Minibinder against the coil containing protein from Gemmata massiliana: a walk through the mutants

The target is the coil containing protein from Gemmata massiliana (the sequence here may be just one domain of it), and the binder is a 73-residue minibinder.

Target sequence: MVEIGAIISFSEWVDQKSASINSDLSQALKAARAELESVITDREEQEAVLKEYQKLAEEAVKKDRKPMVLKMAWGAITAIVSAAECLPSLTKLGQLLHIIPKESVAS
Starting binder sequence: SEPLSPEEREEAKRRKVKRQVEVIRRLRAEGEFSDEELRREAERTLAEVLDPETAAKIVRSVMRETAEAAARN

Structure prediction before any mutation:
Amino acid sequence: MVEIGAIISFSEWVDQKSASINSDLSQALKAARAELESVITDREEQEAVLKEYQKLAEEAVKKDRKPMVLKMAWGAITAIVSAAECLPSLTKLGQLLHIIPKESVAS
Amino acid sequence: SEPLSPEEREEAKRRKVKRQVEVIRRLRAEGEFSDEELRREAERTLAEVLDPETAAKIVRSVMRETAEAAARN
Repeated sequence: MVEIGAIISFSEWVDQKSASINSDLSQALKAARAELESVITDREEQEAVLKEYQKLAEEAVKKDRKPMVLKMAWGAITAIVSAAECLPSLTKLGQLLHIIPKESVAS
Repeated sequence: SEPLSPEEREEAKRRKVKRQVEVIRRLRAEGEFSDEELRREAERTLAEVLDPETAAKIVRSVMRETAEAAARN
């Protein structure tokens, strides 16, 4: 069921920011959010992680994003999510935001 | 659908605070940010679940505790 009380969907919100970010980041933001929604089944944990995720996403779309704000939100997300390093979409997002180093980038 | 007891609500709050404190410790250990920047953002974040004065007290305590633990070990 679609939430009627929501202002706009996360996907629509990201699309509104498309002038500020590239398509790789746009796609990564959407994919990681959907991934978190699918792997967290406890309602309270899901609400908590998505609240922190929104903070991460809001900073990520800023032209002058601050790394400390990103890392604080990221840390809160990963403190809730067991085995977060095993989540491919979240990992890709963290690499794009320069929170996680890219391991096998060929020189 | 059953409401949480007052004890369960307080425990949920403590878990949230504990998670945020752990993040603060990790970021400070990494040393990328000034203590002032970290303190300000950490206080803002904890104030979402605590009154601002309590949030500030906790952050100050964590910042002091982290320095003392490093010296102790």

Everything said here about structure or binding is a computational prediction; nothing has been measured.

The first mutant carries T66V, in the binder's third helix. It is probably a neutral change, with predicted binding about the same as the starting design, so the start remains the baseline. Thr66 has no steady contact with the target, and neither does Val66. The swap trades a hydroxyl for a methyl group at nearly the same size, and with no target residue nearby, there is little at the interface for it to alter.

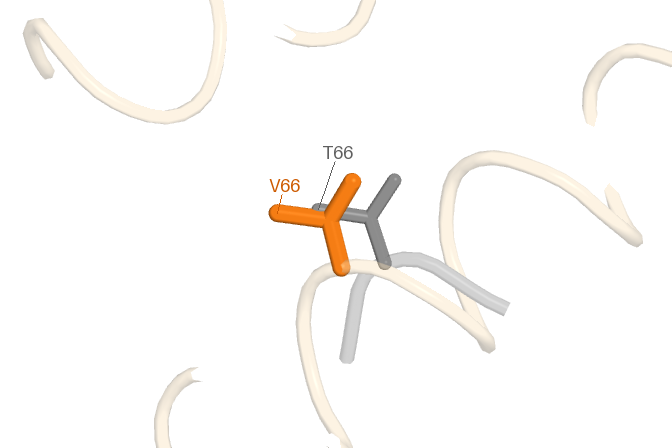
Close-up of T66V, old side chain in gray and new one in orange; no target residue is close enough to be drawn in blue. Only one of the repeated predictions is pictured each time, with dashes for its possible hydrogen bonds; the text follows the consensus of the predictions, so the two can differ.

Next is L27E, in the binder's first helix. Per the model, this change probably lowers affinity for the target, and by a lot, so the baseline stays put. In the baseline, Leu27 packs against the target's Lys71 and Met72. With Glu27 the model no longer settles on a convincing placement of the binder, so there are no new contacts worth reading. A likely reason is that a charged side chain can't replace the greasy contact leucine makes with Met72, even with a lysine close by.

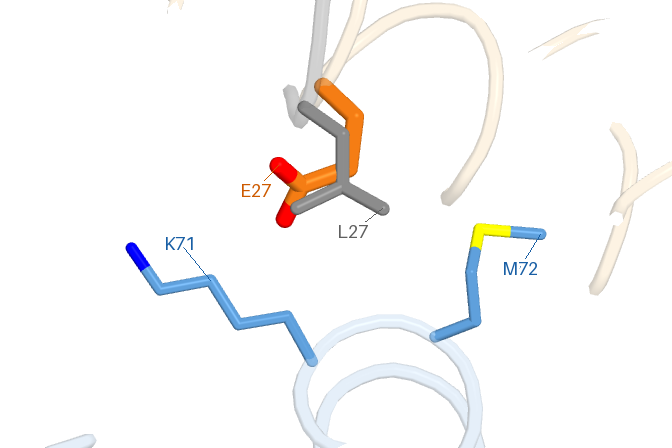
Close-up of L27E, with the target's Lys71 and Met72.

The next mutant combines R15K, in the first helix, with S34P, in the loop between the first and second helices. Predicted binding of the target after R15K and S34P is improved, and the pair becomes the new baseline. Arg15 has no steady contact with the target, while Lys15 just reaches the target's Glu44. Residue 34 has no steady contact either as serine or as proline. The new lysine sits near an opposite charge, which may help, but the two changes arrive together and no mutant separates them, so the gain can't be assigned to either one.

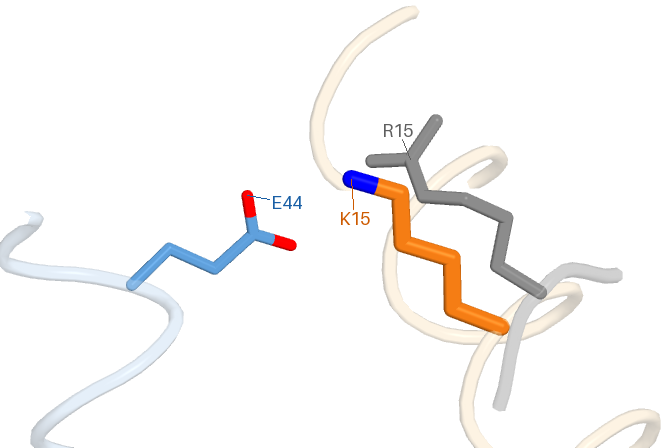
Close-up of R15K, with the target's Glu44.

Now two neighbours in that same loop change together: E32Q and F33W. This is probably a much worse binder, and the baseline is kept. Before the change, Glu32 forms a salt bridge with the target's Lys71, and Phe33 packs on Pro67, Met68 and Lys71. Afterwards Gln32 has no steady contact, while Trp33 still packs on the same three residues. Elsewhere, the binder's Glu30 picks up a salt bridge with Lys71 and Leu38 packs on Met68. Glutamine is neutral, so losing the charge pairing at position 32 may be part of the problem, but this mutant alone can't say how much the larger tryptophan contributes.

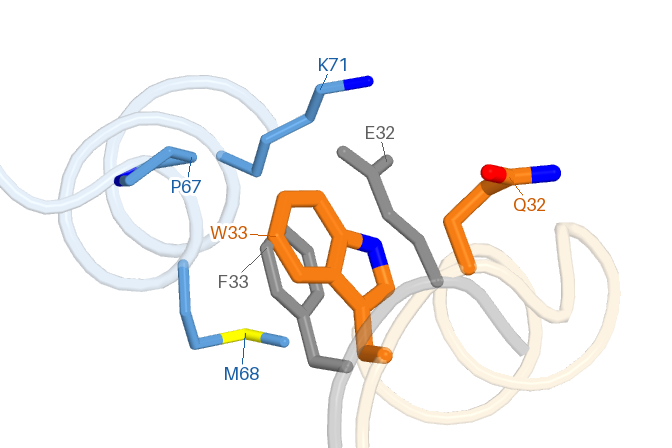
Close-up of E32Q and F33W, with the target's Pro67, Met68 and Lys71.

On to the second helix, with E41L. Per the model, this change probably boosts affinity for the target, and the mutant becomes the new baseline. Glu41 already lies against the target's Met68, Val69 and Met72, and Leu41 packs on exactly the same three. What changes is the chemistry: a charged side chain gives way to a hydrophobic one on a hydrophobic patch, which is the likely reason for the gain. Two other binder residues also pick up contacts, Ile24 with Met72 and Leu38 with Met68.

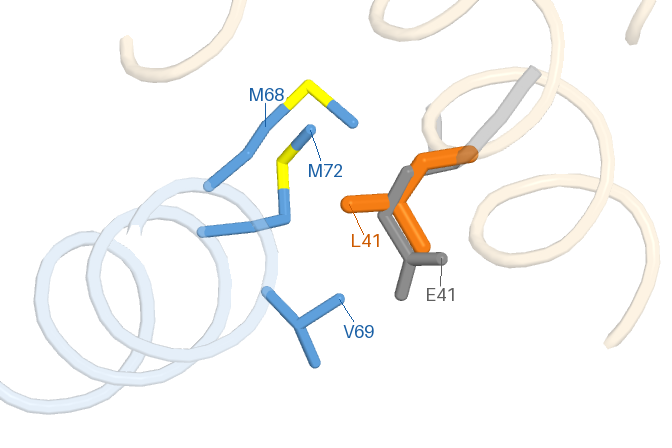
Close-up of E41L, with the target's Met68, Val69 and Met72.

R26V is back in the first helix. Predicted binding of the target by this binder after R26V remains comparable, so the baseline doesn't move. Arg26 only grazes the target's Gly75 and Thr78, and Val26 has no steady contact at all. The arginine's contact is so slight that losing it probably costs little.

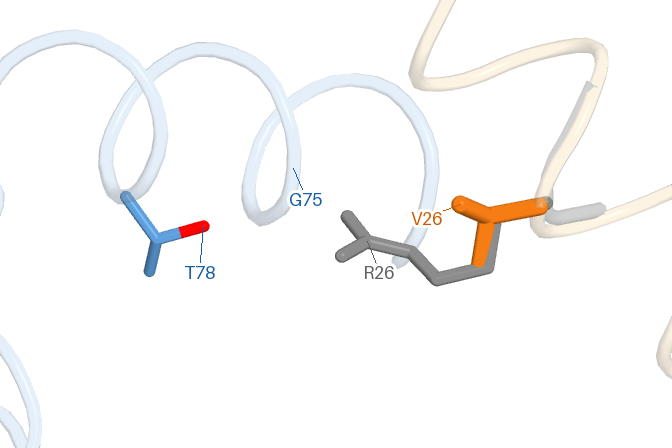
Close-up of R26V, with the target's Gly75 and Thr78.

Then Q20H, also in the first helix. It is probably a better binder, and it becomes the baseline. Gln20 makes only light contact with the target's Met72 and Ala76. His20 packs properly on both and adds a hydrogen bond to the target's Glu52. Histidine has an aromatic ring that can rest against nonpolar side chains and polar nitrogens that can hydrogen bond, so it plausibly suits a spot with both kinds of neighbour.

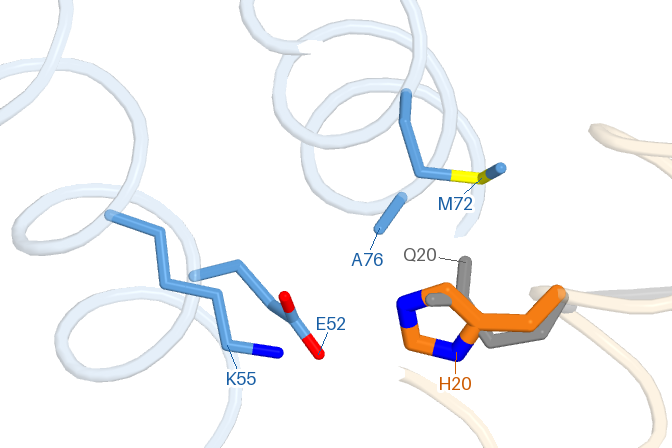
Close-up of Q20H, with the target's Glu52, Lys55, Met72 and Ala76.

E32P returns to the loop, this time with Phe33 left alone. Per the model, the change probably lowers affinity for the target, again by a wide margin, and the baseline stays. Glu32 has its salt bridge with the target's Lys71; Pro32 has no steady contact. Proline can't carry the negative charge that pairs with the lysine, which likely hurts. It also restricts the backbone, so the lost charge may not be the whole story.

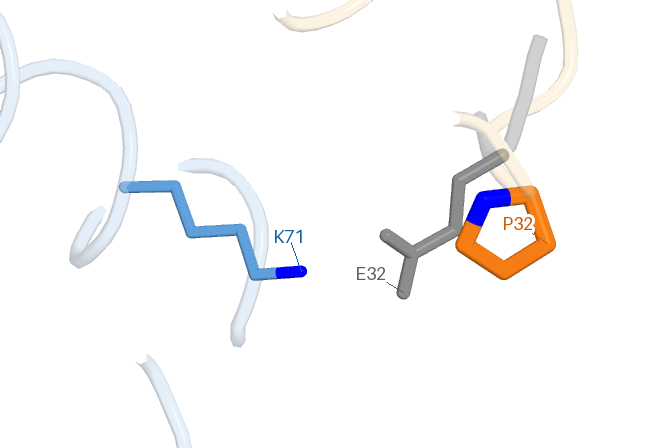
Close-up of E32P, with the target's Lys71.

E22R reverses a charge in the first helix. Predicted binding of the target after E22R remains comparable, and the baseline is unchanged. Neither Glu22 nor Arg22 has a steady contact with the target. Even a full charge reversal seems to matter little here, probably because no target residue is close enough to feel it strongly.

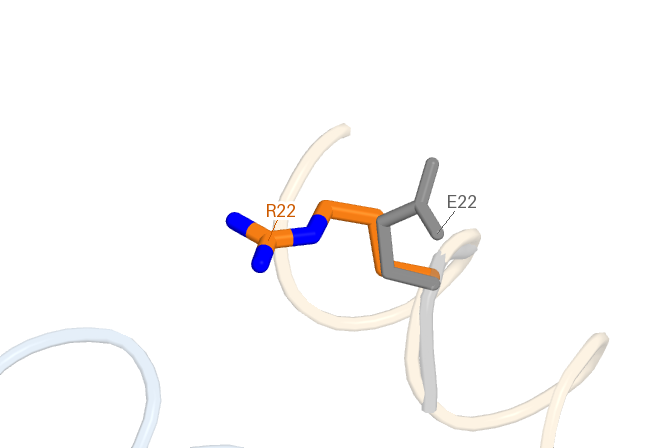
Close-up of E22R; no target residue is close enough to be drawn.

K16S is another first-helix change. It is probably a better binder, and it becomes the new baseline. Lys16 sits near the target's Lys55, so two positive charges face each other. Ser16 is small and neutral and has no steady contact. No new contact appears at this position, so the likeliest explanation is relief: the mutant gets rid of a repulsion.

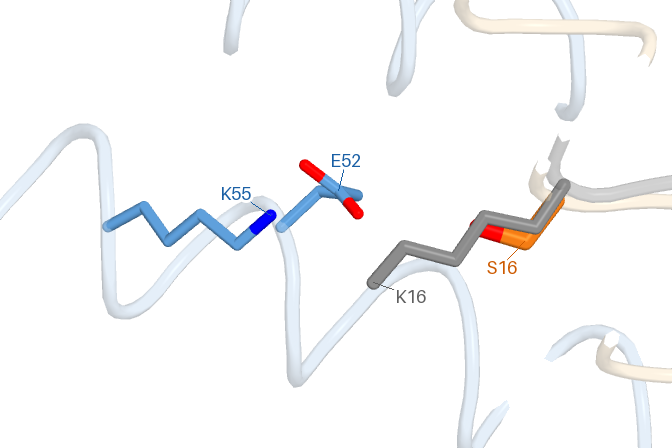
Close-up of K16S, with the target's Glu52 and Lys55.

The next mutant pairs L4F, in the loop before the first helix, with E48T, in the second helix. Per the model, the pair probably does not alter affinity for the target, so the baseline is kept. Leu4 packs on the target's Arg43 and Glu44; Phe4 keeps both and adds Glu47. Glu48 has a salt bridge with the target's Lys55, whereas Thr48 only brushes that lysine. A modest gain at one end could be offsetting a loss at the other, or both changes could be close to neutral. The pair doesn't tell us which.

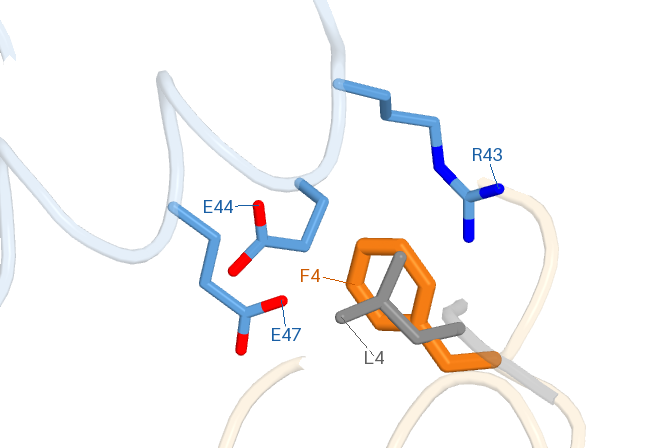
Close-up of L4F, with the target's Arg43, Glu44 and Glu47.

E7A sits near the start of the first helix. Predicted binding of the target by this binder after E7A remains comparable, and the baseline stays. Glu7 has no steady contact with the target and neither does Ala7, so removing the charge probably takes nothing from the interface.

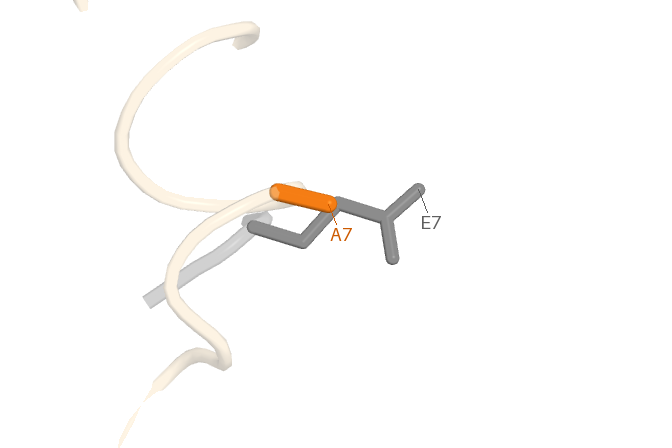
Close-up of E7A; no target residue is close enough to be drawn.

R19A and F33I come together, one in the first helix and one in the loop. This is probably a worse binder, so the baseline is kept. Arg19 packs on the target's Ala79 and Ile80, while Ala19 packs on Ala76 and Ile80. Phe33 packs on Pro67, Met68 and Lys71, but Ile33 keeps only Met68. Contacts shift elsewhere too: Lys15 loses a salt bridge with the target's Glu44, Ile24 loses Met72, and the binder's Glu8 ends up close to Glu44, negative beside negative. Both new side chains are smaller than the old ones and may cover less of the target, but the two effects can't be separated.

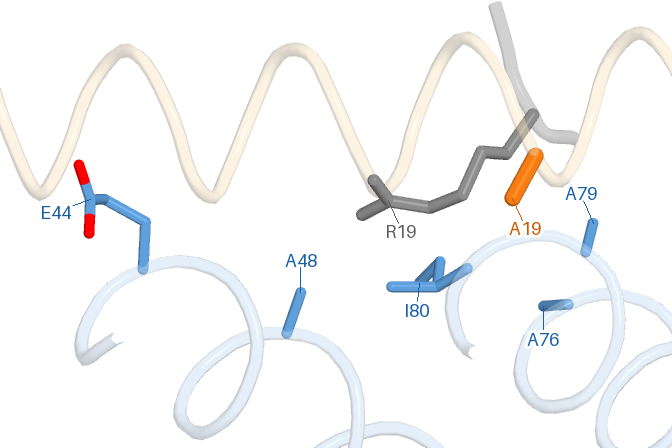
Close-up of R19A, with the target's Glu44, Ala48, Ala76, Ala79 and Ile80.

The same two positions change again, now as R19Y and F33E. Per the model, the pair probably lowers affinity for the target, and strongly, so the baseline remains. Tyr19 packs on Ala79 and Ile80 just as Arg19 does. Glu33 keeps only Met68 of phenylalanine's three partners. Further away, Glu8 loses a salt bridge with the target's Arg43, Leu4 loses its packing on Glu44, and His20 loses its packing on Met72. Putting a charge where an aromatic ring covers Pro67 and Met68 is a plausible cause of trouble, though the change at position 19 may share the blame.

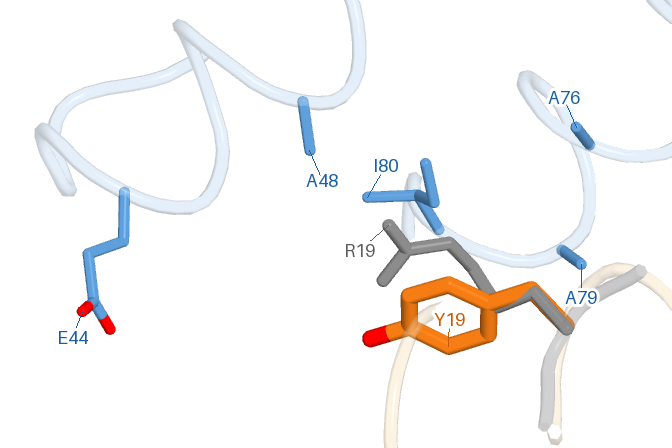
Close-up of R19Y, with the target's Glu44, Ala48, Ala76, Ala79 and Ile80.

R19W tests position 19 by itself. Predicted binding of the target by this binder after R19W deteriorates, and the baseline stands. Trp19 keeps Arg19's packing on Ala79 and Ile80 and even adds Ala48. The contacts therefore don't explain the drop. What they do show is that extra packing here doesn't guarantee a better prediction.

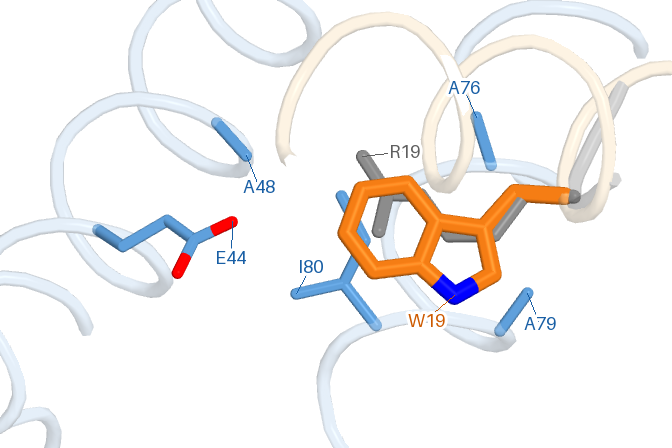
Close-up of R19W, with the target's Glu44, Ala48, Ala76, Ala79 and Ile80.

E48I changes position 48 in the second helix by itself. It is probably a much worse binder, and the baseline is kept. Glu48 has its salt bridge with the target's Lys55; with Ile48 the model again finds no placement of the binder it can trust. Isoleucine can't pair with the lysine, and a greasy side chain is likely a poor match for a neighbourhood of charged residues (Lys51, Glu52 and Lys55). Threonine, which is polar, is tolerated there alongside L4F, so the hydrophobic character may matter more than the lost salt bridge.

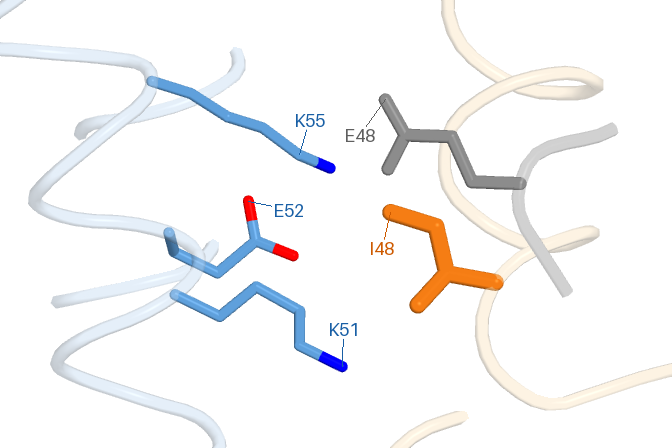
Close-up of E48I, with the target's Lys51, Glu52 and Lys55.

That makes the K16S mutant the overall best. It carries R15K, S34P, E41L, Q20H and K16S together, and its predicted binding is far better than that of the starting design.

Final binder sequence: SEPLSPEEREEAKRKSVKRHVEVIRRLRAEGEFPDEELRRLAERTLAEVLDPETAAKIVRSVMRETAEAAARN

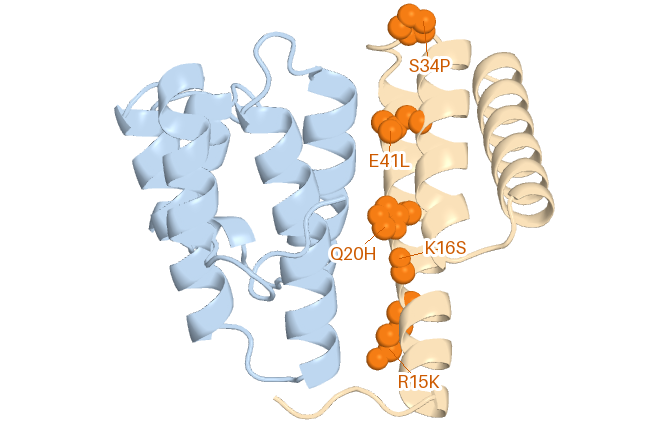
The whole final complex, target in pale blue and binder in pale orange, with the side chains that differ from the start shown as orange spheres.

So what does this target want from a binder, going by the predictions? Its centre is a hydrophobic patch around Met68, Val69 and Met72, and the predictions favor hydrophobic side chains against it: leucine at binder positions 27 and 41, with Val23, Ile24 and Leu38 packing nearby. Avoid a charge at position 27. Phe33 covers Pro67, Met68 and Lys71, and every mutant that replaces it does worse, but always alongside another change, so keeping it is the cautious choice rather than a proven need.

Around that patch, charge matters. Keep Glu32 opposite the target's Lys71, since both mutants that lose it fall far behind. Position 20 favors histidine, which can both pack and hydrogen bond. Near Lys55, avoid a positive charge at position 16 and a hydrophobic side chain at position 48; glutamate suits position 48, though threonine may do. Keep Arg19, even though the contacts don't say why its replacements do worse. Lys15 pairs with Glu44 in the final model, but its share of the gain it came with is unknown. Positions 7, 22, 26 and 66 tolerate the changes tried, so they look like poor places to seek affinity and better places to adjust other properties.